Researcher: How can an antibody grip a site that mixes oily side chains, acidic groups and exposed loop backbone? The target is a DUF1830 domain-containing protein from Cyanobacteriota.

Target sequence: MDLELSYKRYQLDIPRGIWQEFFAQLTDEHRGRLITVKQLDQELGDFNVLCQKPLFSITYDQPDHSNDLMVTVNRFLGTREAVYAHRIVSPQAVSIVTDEDGAIQSCTITDEDYAQTVISFQFQRLSPPGGF

Starting antibody Fv: VH: QVQLQQSGAELVKPGASVKLSCKASGYTFTSGQMQWVKQRPGQGLEWIGEIDTGNGRTNYNQKFKGKATLTVDTSSSTAYMQLSSLTSEDSAVYYCANLLHAPTYWGQGTTLTVSS VL: DVVMTQTPLSLPVSLGDQASISCRSSQSPKRFKLLFLPHWYLQKPGQSPKLLIYKVSDRASGVPDRFSGSGSGTDFTLKISRVEAEDLGVYFCSQYYLSIWTFGGGTKLEIK

The two are predicted to dock like this:
């Protein structure tokens, strides 16, 4: 009998109509948490855009504005100014992966060219029920 | 001002199909989801499904899979629902609704009568 | 499957009375609370439903303050402090959760 280490992960699609509020709350709950941003592109391959940087904000501007999603980080943990931004133009889908308690592990944004941006959240203790 | 203007009443025979429309104005059509709801006379509200107006992705109530097909035309800001293989059980008022986080807007409803 | 259980089904009142309508969700929204959107709608005779209360307790524009919503977990309540003739109709609770929209069975508010 094999000893199996098992943990469940859940994938959820985030409805477009709540993206702005969803990312605002995600930002408020995780500001300063280390994130890695990876781009998955069918033609260019996979590569890291940002590696282990403190999250400053994730914001979505609706289609009557820029219709983009902006991931902004601090240069170093403890600084309060955003120094890098990664822009995702015309996002088409947003999904998240969580553990059993709803703690976020990653967020995937698919754009109109089907390229994917994966935001990975560094290990953190489980969130209370009702959180992201 | 947000408006959802639905197509006019339909009288159709059993076995036919019908395509209902919902034209949106007063907001950016591609910013959310369009919902469709059925209400039979004297009955409650029954969710049919939704379509993401930005990418055309749909979610259906399992009861309506195979019955309803949701589409959008972003150039005319119009959502459509096709109902197939009509029976008398499909006679109802059908609403479209813009279920943004808030506020929610409803169309005026389209009455469908399926009669031999 | 999420079920919204609404009580009572019929609520006869006199004008000026307080009215209270209860709604219970079969599922707790503990995970992904932001994705849980309980709303209340009023459908007057011959009209489409109209938003009355969103996110448990927030009144829609133009809704009088005699309407109040409250609740947490699985239990939600709509109260009307002094019923007026314009308040008559069918009240629906609803939940939009994880891309599924579910309605309660409705409460008909009517004059005794």
């Amino acid at each position: 009998m094999d000893l199996e280490l098992s943990y469940k992960r859940y994938q959820l699609d985030i409805p477009r109509g709540i993206w702005q509020e969803f990312f605002a709350q995600l930002t408020d709950e995780h500001r300063g948490r280390l994130i890695t941003v990876k781009q998955l592109d069918q033609e260019l391959g996979d590569f890291n855009v940002l590696c282990q940087k403190p999250l400053f904000s994730i914001t979505y501007d609706q289609p009557d504005h820029s219709n983009d999603l902006m991931v902004t980080v601090n240069r170093f943990l403890g600084t309060r100014e955003a120094v890098y931004a990664h822009r995702i133009v015309s996002p088409q889908a947003v999904s998240i992966v969580t553990d059993e308690d709803g703690a976020i592990q990653s967020c995937t944004i698919t754009d109109e060219d089907y390229a994917q941006t994966v935001i990975s959240f560094q290990f953190q203790r489980l969130s209370p029920p009702g959180g992201f | 001002q947000v408006q959802l203007q639905q197509s006019g009443a339909e009288l159709v025979k059993p076995g036919a199909s019908v395509k209902l429309s919902c034209k949106a104005s007063g907001y950016t059509f591609t910013s959310g989801q369009m919902q469709w709801v059925k209400q039979r006379p004297g009955q409650g509200l029954e969710w049919i499904g939704e379509i993401d107006t930005g990418n055309g992705r749909t979610n259906y109530n399992q009861k309506f899979k195979g019955k309803a097909t949701l589409t959008v035309d972003t150039s005319s800001s119009t959502a459509y629902m096709q109902l197939s293989s009509l029976t008398s059980e499909d006679s109802a008022v059908y609403y479209c609704a813009n279920l943004l986080h808030a506020p929610t807007y409803w169309g005026q409803g389209t009455t469908l009568t399926v009669s031999s | 499957d999420v079920v919204m259980t609404q009580t009572p089904l019929s609520l006869p009142v006199s004008l000026g009375d307080q009215a209270s309508i209860s709604c219970r969700s079969s599922q707790s929204p503990k995970r992904f609370k932001l994705l849980f959107l309980p709303h209340w709608y009023l459908q007057k005779p011959g009209q489409s439903p109209k938003l009355l209360i969103y996110k448990v307790s927030d009144r829609a524009s133009g809704v009088p303050d005699r309407f109040s919503g409250s609740g947490s977990g699985t239990d939600f309540t709509l109260k009307i402090s002094r019923v007026e003739a314009e308040d008559l109709g069918v009240y629906f609770c609803s939940q939009y959760y994880l891309s599924i929209w579910t309605f309660g069975g409705g409460t008909k508010l009517e004059i005794k």

Modeller: Every structure and effect on binding here comes from computation, not experiment. Antibody residues are marked heavy or light and numbered sequentially along each chain; all others are the target's.

Researcher: What does heavy p.Asn55Gln with light p.Phe32Thr/p.Lys33Thr do?

Modeller: Predicted binding is much weaker than at the start. Heavy Asn55 originally hydrogen-bonds to the Gln92 backbone, light Phe32 rests against Leu12, Ile96 and Thr98, and light Lys33 has no stable contact. The mutant cannot be placed reliably, leaving the cause open.

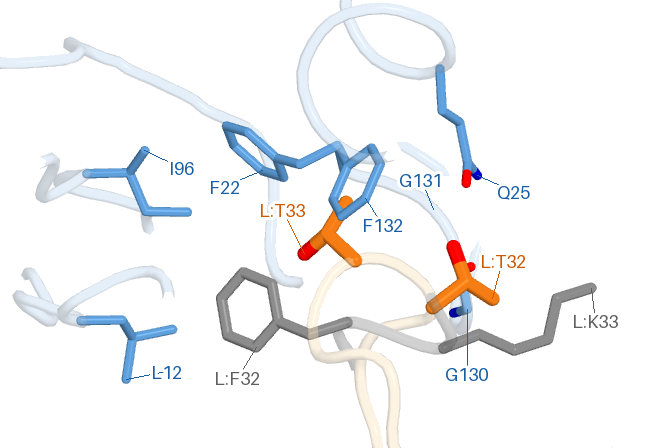
Light p.Phe32Thr/p.Lys33Thr is overlaid on the earlier pose near Leu12 and Ile96, with old side chains gray, new ones orange and target residues blue. Throughout, dashed lines are the polar contacts of just the one model drawn; only those that persist from model to model count as bonds in the text.

Researcher: And heavy p.Arg57Thr?

Modeller: It is predicted to bind more weakly. In CDR-H2, heavy Arg57 only grazes Asp13 and Ala93. The mutant's position is uncertain, but losing a positive charge near Asp13 may matter.

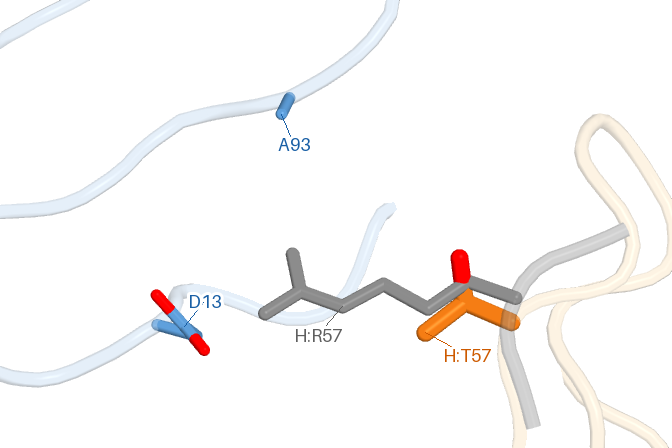
Heavy p.Arg57Thr is shown beside Asp13 and Ala93.

Researcher: What about heavy p.Gln33Tyr?

Modeller: The modelled interaction gets much weaker. Heavy Gln33, in CDR-H1, lies against Pro15 and hydrogen-bonds to the Gly17 backbone. Tyrosine yields no dependable structure; its ring may be too bulky for this loop.

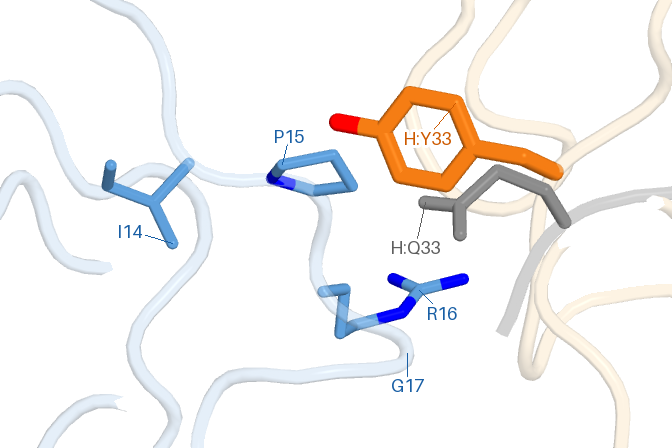
Heavy p.Gln33Tyr is shown beside Pro15, Arg16 and Gly17.

Researcher: And light p.Arg31Trp?

Modeller: Predicted binding is stronger, making this the best design so far. In CDR-L1, tryptophan keeps arginine's contact with Gly102 and adds Leu12, plausibly burying more oily surface. Light Leu35 moves from Ile18 to Glu21 and Phe22, while light Phe36 takes over Ile18.

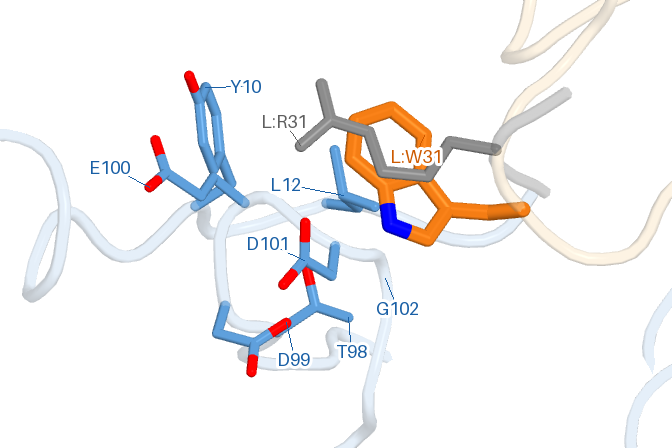
Light p.Arg31Trp is shown with Leu12 and Gly102.

Researcher: From there, heavy p.Gln33Asn/p.Pro103Lys with light p.Trp31Arg?

Modeller: This is predicted to bind more tightly, so all three carry forward, including the reversion. The antibody shifts, and the shorter heavy Asn33 hydrogen-bonds to the backbone of Arg16 as well as Gly17. In CDR-H3, heavy His101 and heavy Ala102 gain backbone-to-backbone bonds with Gly17, and heavy Leu99 meets Ile18. Light position 31 trades Leu12 and Gly102 for Tyr10 and Glu100; heavy position 103 has no lasting contact either way. The added hydrogen bonds may explain the gain, but no single mutation can be credited.

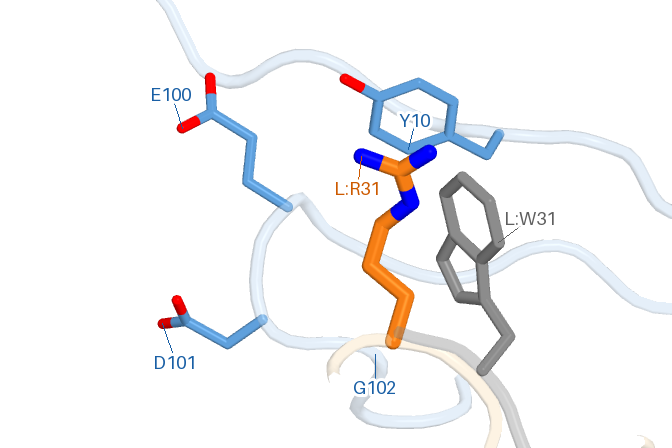
Light p.Trp31Arg is shown near Tyr10 and Glu100, with the old binder overlaid on the new pose.

Researcher: What about heavy p.Gly32Ala/p.Ala102Gly with light p.Leu98Ile?

Modeller: The predicted effect is negative. Heavy position 102 loses its Gly17 bond and Glu21 contact, and heavy Asn33 loses both backbone bonds. Heavy position 32 still skims Arg16 and Gly17, and light position 98 still meets Leu12. Glycine's flexibility might loosen CDR-H3.

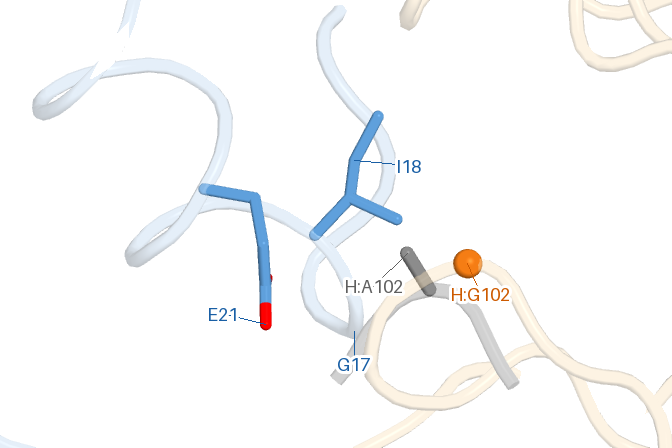
Heavy p.Ala102Gly is shown with Gly17, Ile18 and Glu21.

Researcher: And heavy p.Leu99Thr alone?

Modeller: It is far less likely to bind, by the model. Leucine presses against Ile18, whereas the smaller, polar threonine hardly reaches it. Light Phe32 also leaves Leu12 and Thr98 for Leu26, suggesting that this hydrophobic contact steadies the wider interface.

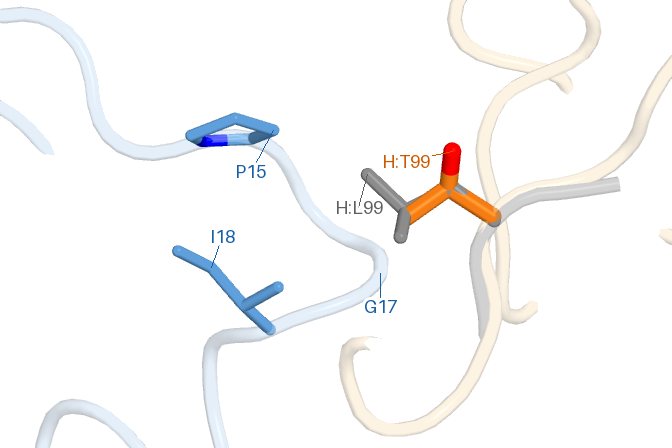
Heavy p.Leu99Thr is shown with Pro15, Gly17 and Ile18.

Researcher: Heavy p.Gly32Arg with light p.Leu35His/p.Leu98Phe?

Modeller: Predicted binding is much weaker. Beforehand, heavy Gly32 sits near Arg16, light Leu35 contacts Ile14, and light Leu98 contacts Leu12. No trustworthy arrangement emerges, so crowding or repulsion from Arg16 is only a guess.

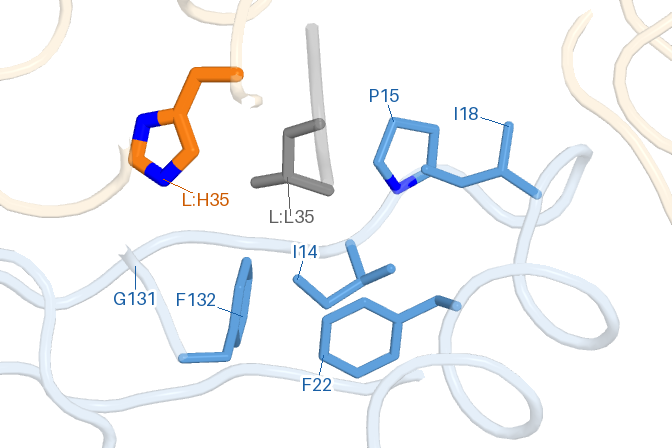
Light p.Leu35His is overlaid on the earlier pose near Ile14 and Phe22.

Researcher: And heavy p.Gly32Arg with light p.Leu34Asn/p.Leu35Tyr?

Modeller: The modelled interaction again gets much weaker, with no settled placement. Light Leu34, which covers Phe22, Gln25 and Phe132, turns polar. Both this mutant and the previous one introduce heavy Arg32 and remove light Leu35, so those effects cannot be separated.

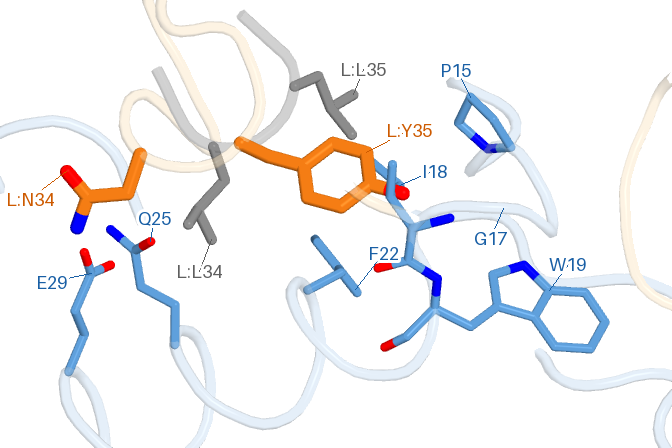
Light p.Leu34Asn/p.Leu35Tyr is overlaid on the earlier pose near Phe22 and Gln25.

Researcher: What about heavy p.Ala102Glu with light p.Phe32Val/p.Ser99Gly?

Modeller: The predicted effect is strongly negative. Heavy Glu102 lacks alanine's Gly17 bond and puts a negative charge beside Glu21. Light Val32 only brushes the patch that phenylalanine covers, and light position 99 loses its faint Pro15 contact. Repulsion and poorer packing may both contribute.

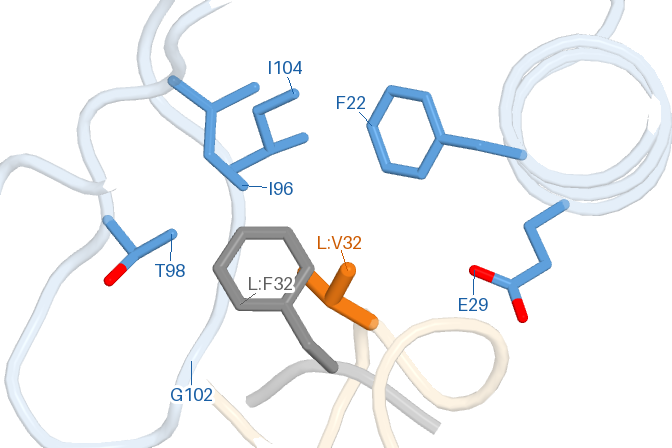
Light p.Phe32Val is shown near Ile96 and Thr98, with the old binder overlaid on the new pose.

Researcher: Heavy p.Arg57Lys/p.Leu100Tyr with light p.Leu98Gly?

Modeller: The modelled interaction gets stronger, and this becomes the best design so far. Heavy Lys57 keeps the Asp13 salt bridge that arginine makes by this stage. Heavy Tyr100 hydrogen-bonds to Gln62, where leucine merely grazes Gly17, while light Gly98 largely releases Leu12. Heavy Leu99 adds Pro15, and heavy His101 bonds to Glu21. Together, the new contacts seem to outweigh the losses.

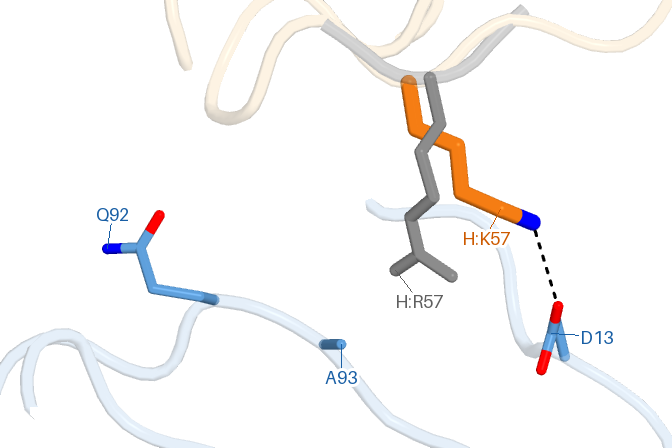
Heavy p.Arg57Lys is shown with Asp13, Gln92 and Ala93.

Researcher: From there, heavy p.Asn55Arg/p.Leu99Phe with light p.Phe32His?

Modeller: It is predicted to bind much more weakly. Heavy position 55 swaps its Gln92 bond for probable repulsion from Arg16. Heavy Phe99 loses leucine's fit against Pro15 and Ile18, and light position 32 loses Tyr10. The antibody shifts, breaking heavy Tyr100's bond to Gln62.

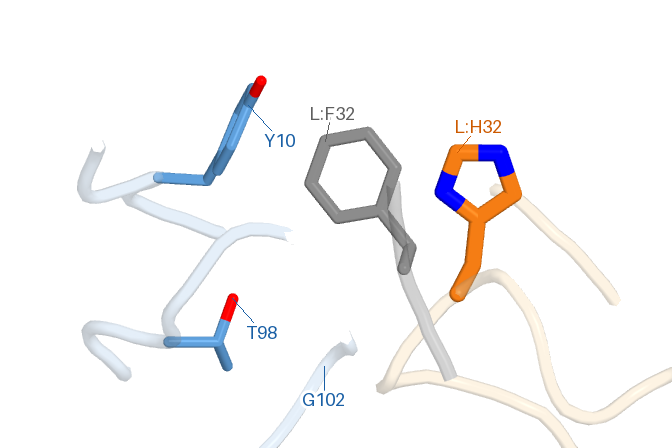
Light p.Phe32His is shown with Tyr10, Thr98 and Gly102.

Researcher: And heavy p.Ser31Trp with light p.Tyr96Arg/p.Gly98Lys?

Modeller: Predicted binding is far weaker. Heavy Trp31 turns serine's glancing contacts into close ones and hydrogen-bonds to Tyr60, light Arg96 retains Pro15, and light Lys98 reaches Tyr10. Heavy Tyr100 loses its Gln62 bond, but the contacts hardly explain so large a drop.

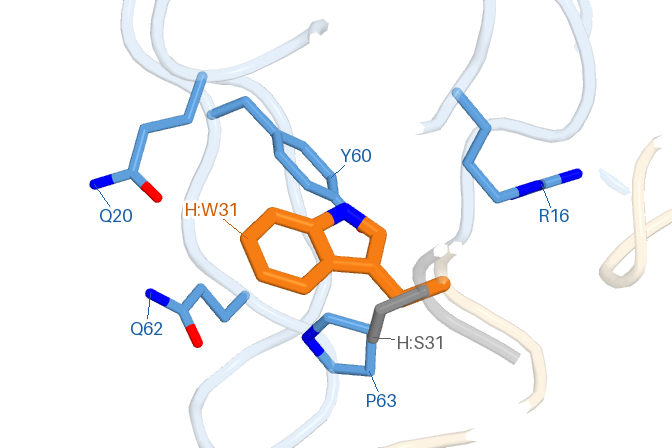
Heavy p.Ser31Trp is shown with Arg16, Tyr60, Gln62 and Pro63.

Researcher: What about heavy p.Asn33Leu/p.Tyr100Ser with light p.Tyr96Phe?

Modeller: By the model, it is much less likely to bind. Its geometry is unresolved, but leucine's side chain cannot hydrogen-bond to Arg16 or Gly17, and serine is probably too short for Gln62. Light position 96, previously against Pro15, loses its hydroxyl.

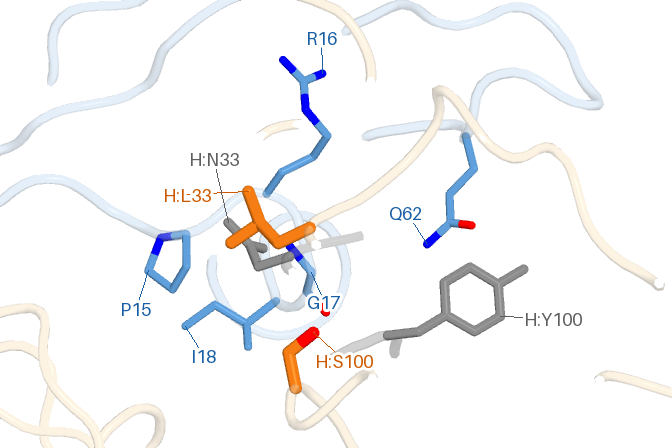
Heavy p.Asn33Leu/p.Tyr100Ser is overlaid on the earlier pose near Arg16, Gly17 and Gln62.

Researcher: Which design is best overall?

Modeller: The one carrying heavy p.Gln33Asn/p.Arg57Lys/p.Leu100Tyr/p.Pro103Lys and light p.Leu98Gly. It is predicted to bind far more tightly than the start, with a confidently modelled interface.

Its sequence: VH: QVQLQQSGAELVKPGASVKLSCKASGYTFTSGNMQWVKQRPGQGLEWIGEIDTGNGKTNYNQKFKGKATLTVDTSSSTAYMQLSSLTSEDSAVYYCANLYHAKTYWGQGTTLTVSS VL: DVVMTQTPLSLPVSLGDQASISCRSSQSPKRFKLLFLPHWYLQKPGQSPKLLIYKVSDRASGVPDRFSGSGSGTDFTLKISRVEAEDLGVYFCSQYYGSIWTFGGGTKLEIK

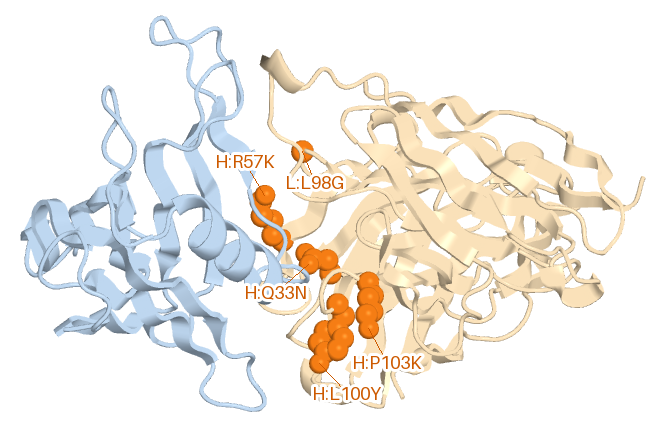
The final complex shows the target in pale blue, the binder in pale orange and side chains changed from the start as orange spheres.

Researcher: What does this target want from a binder?

Modeller: The predictions favor a close grip on the loop from Pro15 to Ile18: a small amide at heavy 33, leucine at heavy 99, and backbone bonds from heavy His101 and heavy Ala102. Around it, they favor a positive charge at heavy 57 for Asp13. The best design also pairs heavy Asp52 with Arg16, heavy Asn55 with Gln92 and heavy Tyr100 with Gln62, while light Phe32, light Leu35 and light Tyr96 cover hydrophobic surface.

They argue most directly against tyrosine at heavy 33 and threonine at heavy 57 or 99. Combined mutations also suggest avoiding like charges beside Arg16 or Glu21, and smaller or more polar replacements for the oily CDR-L1 side chains.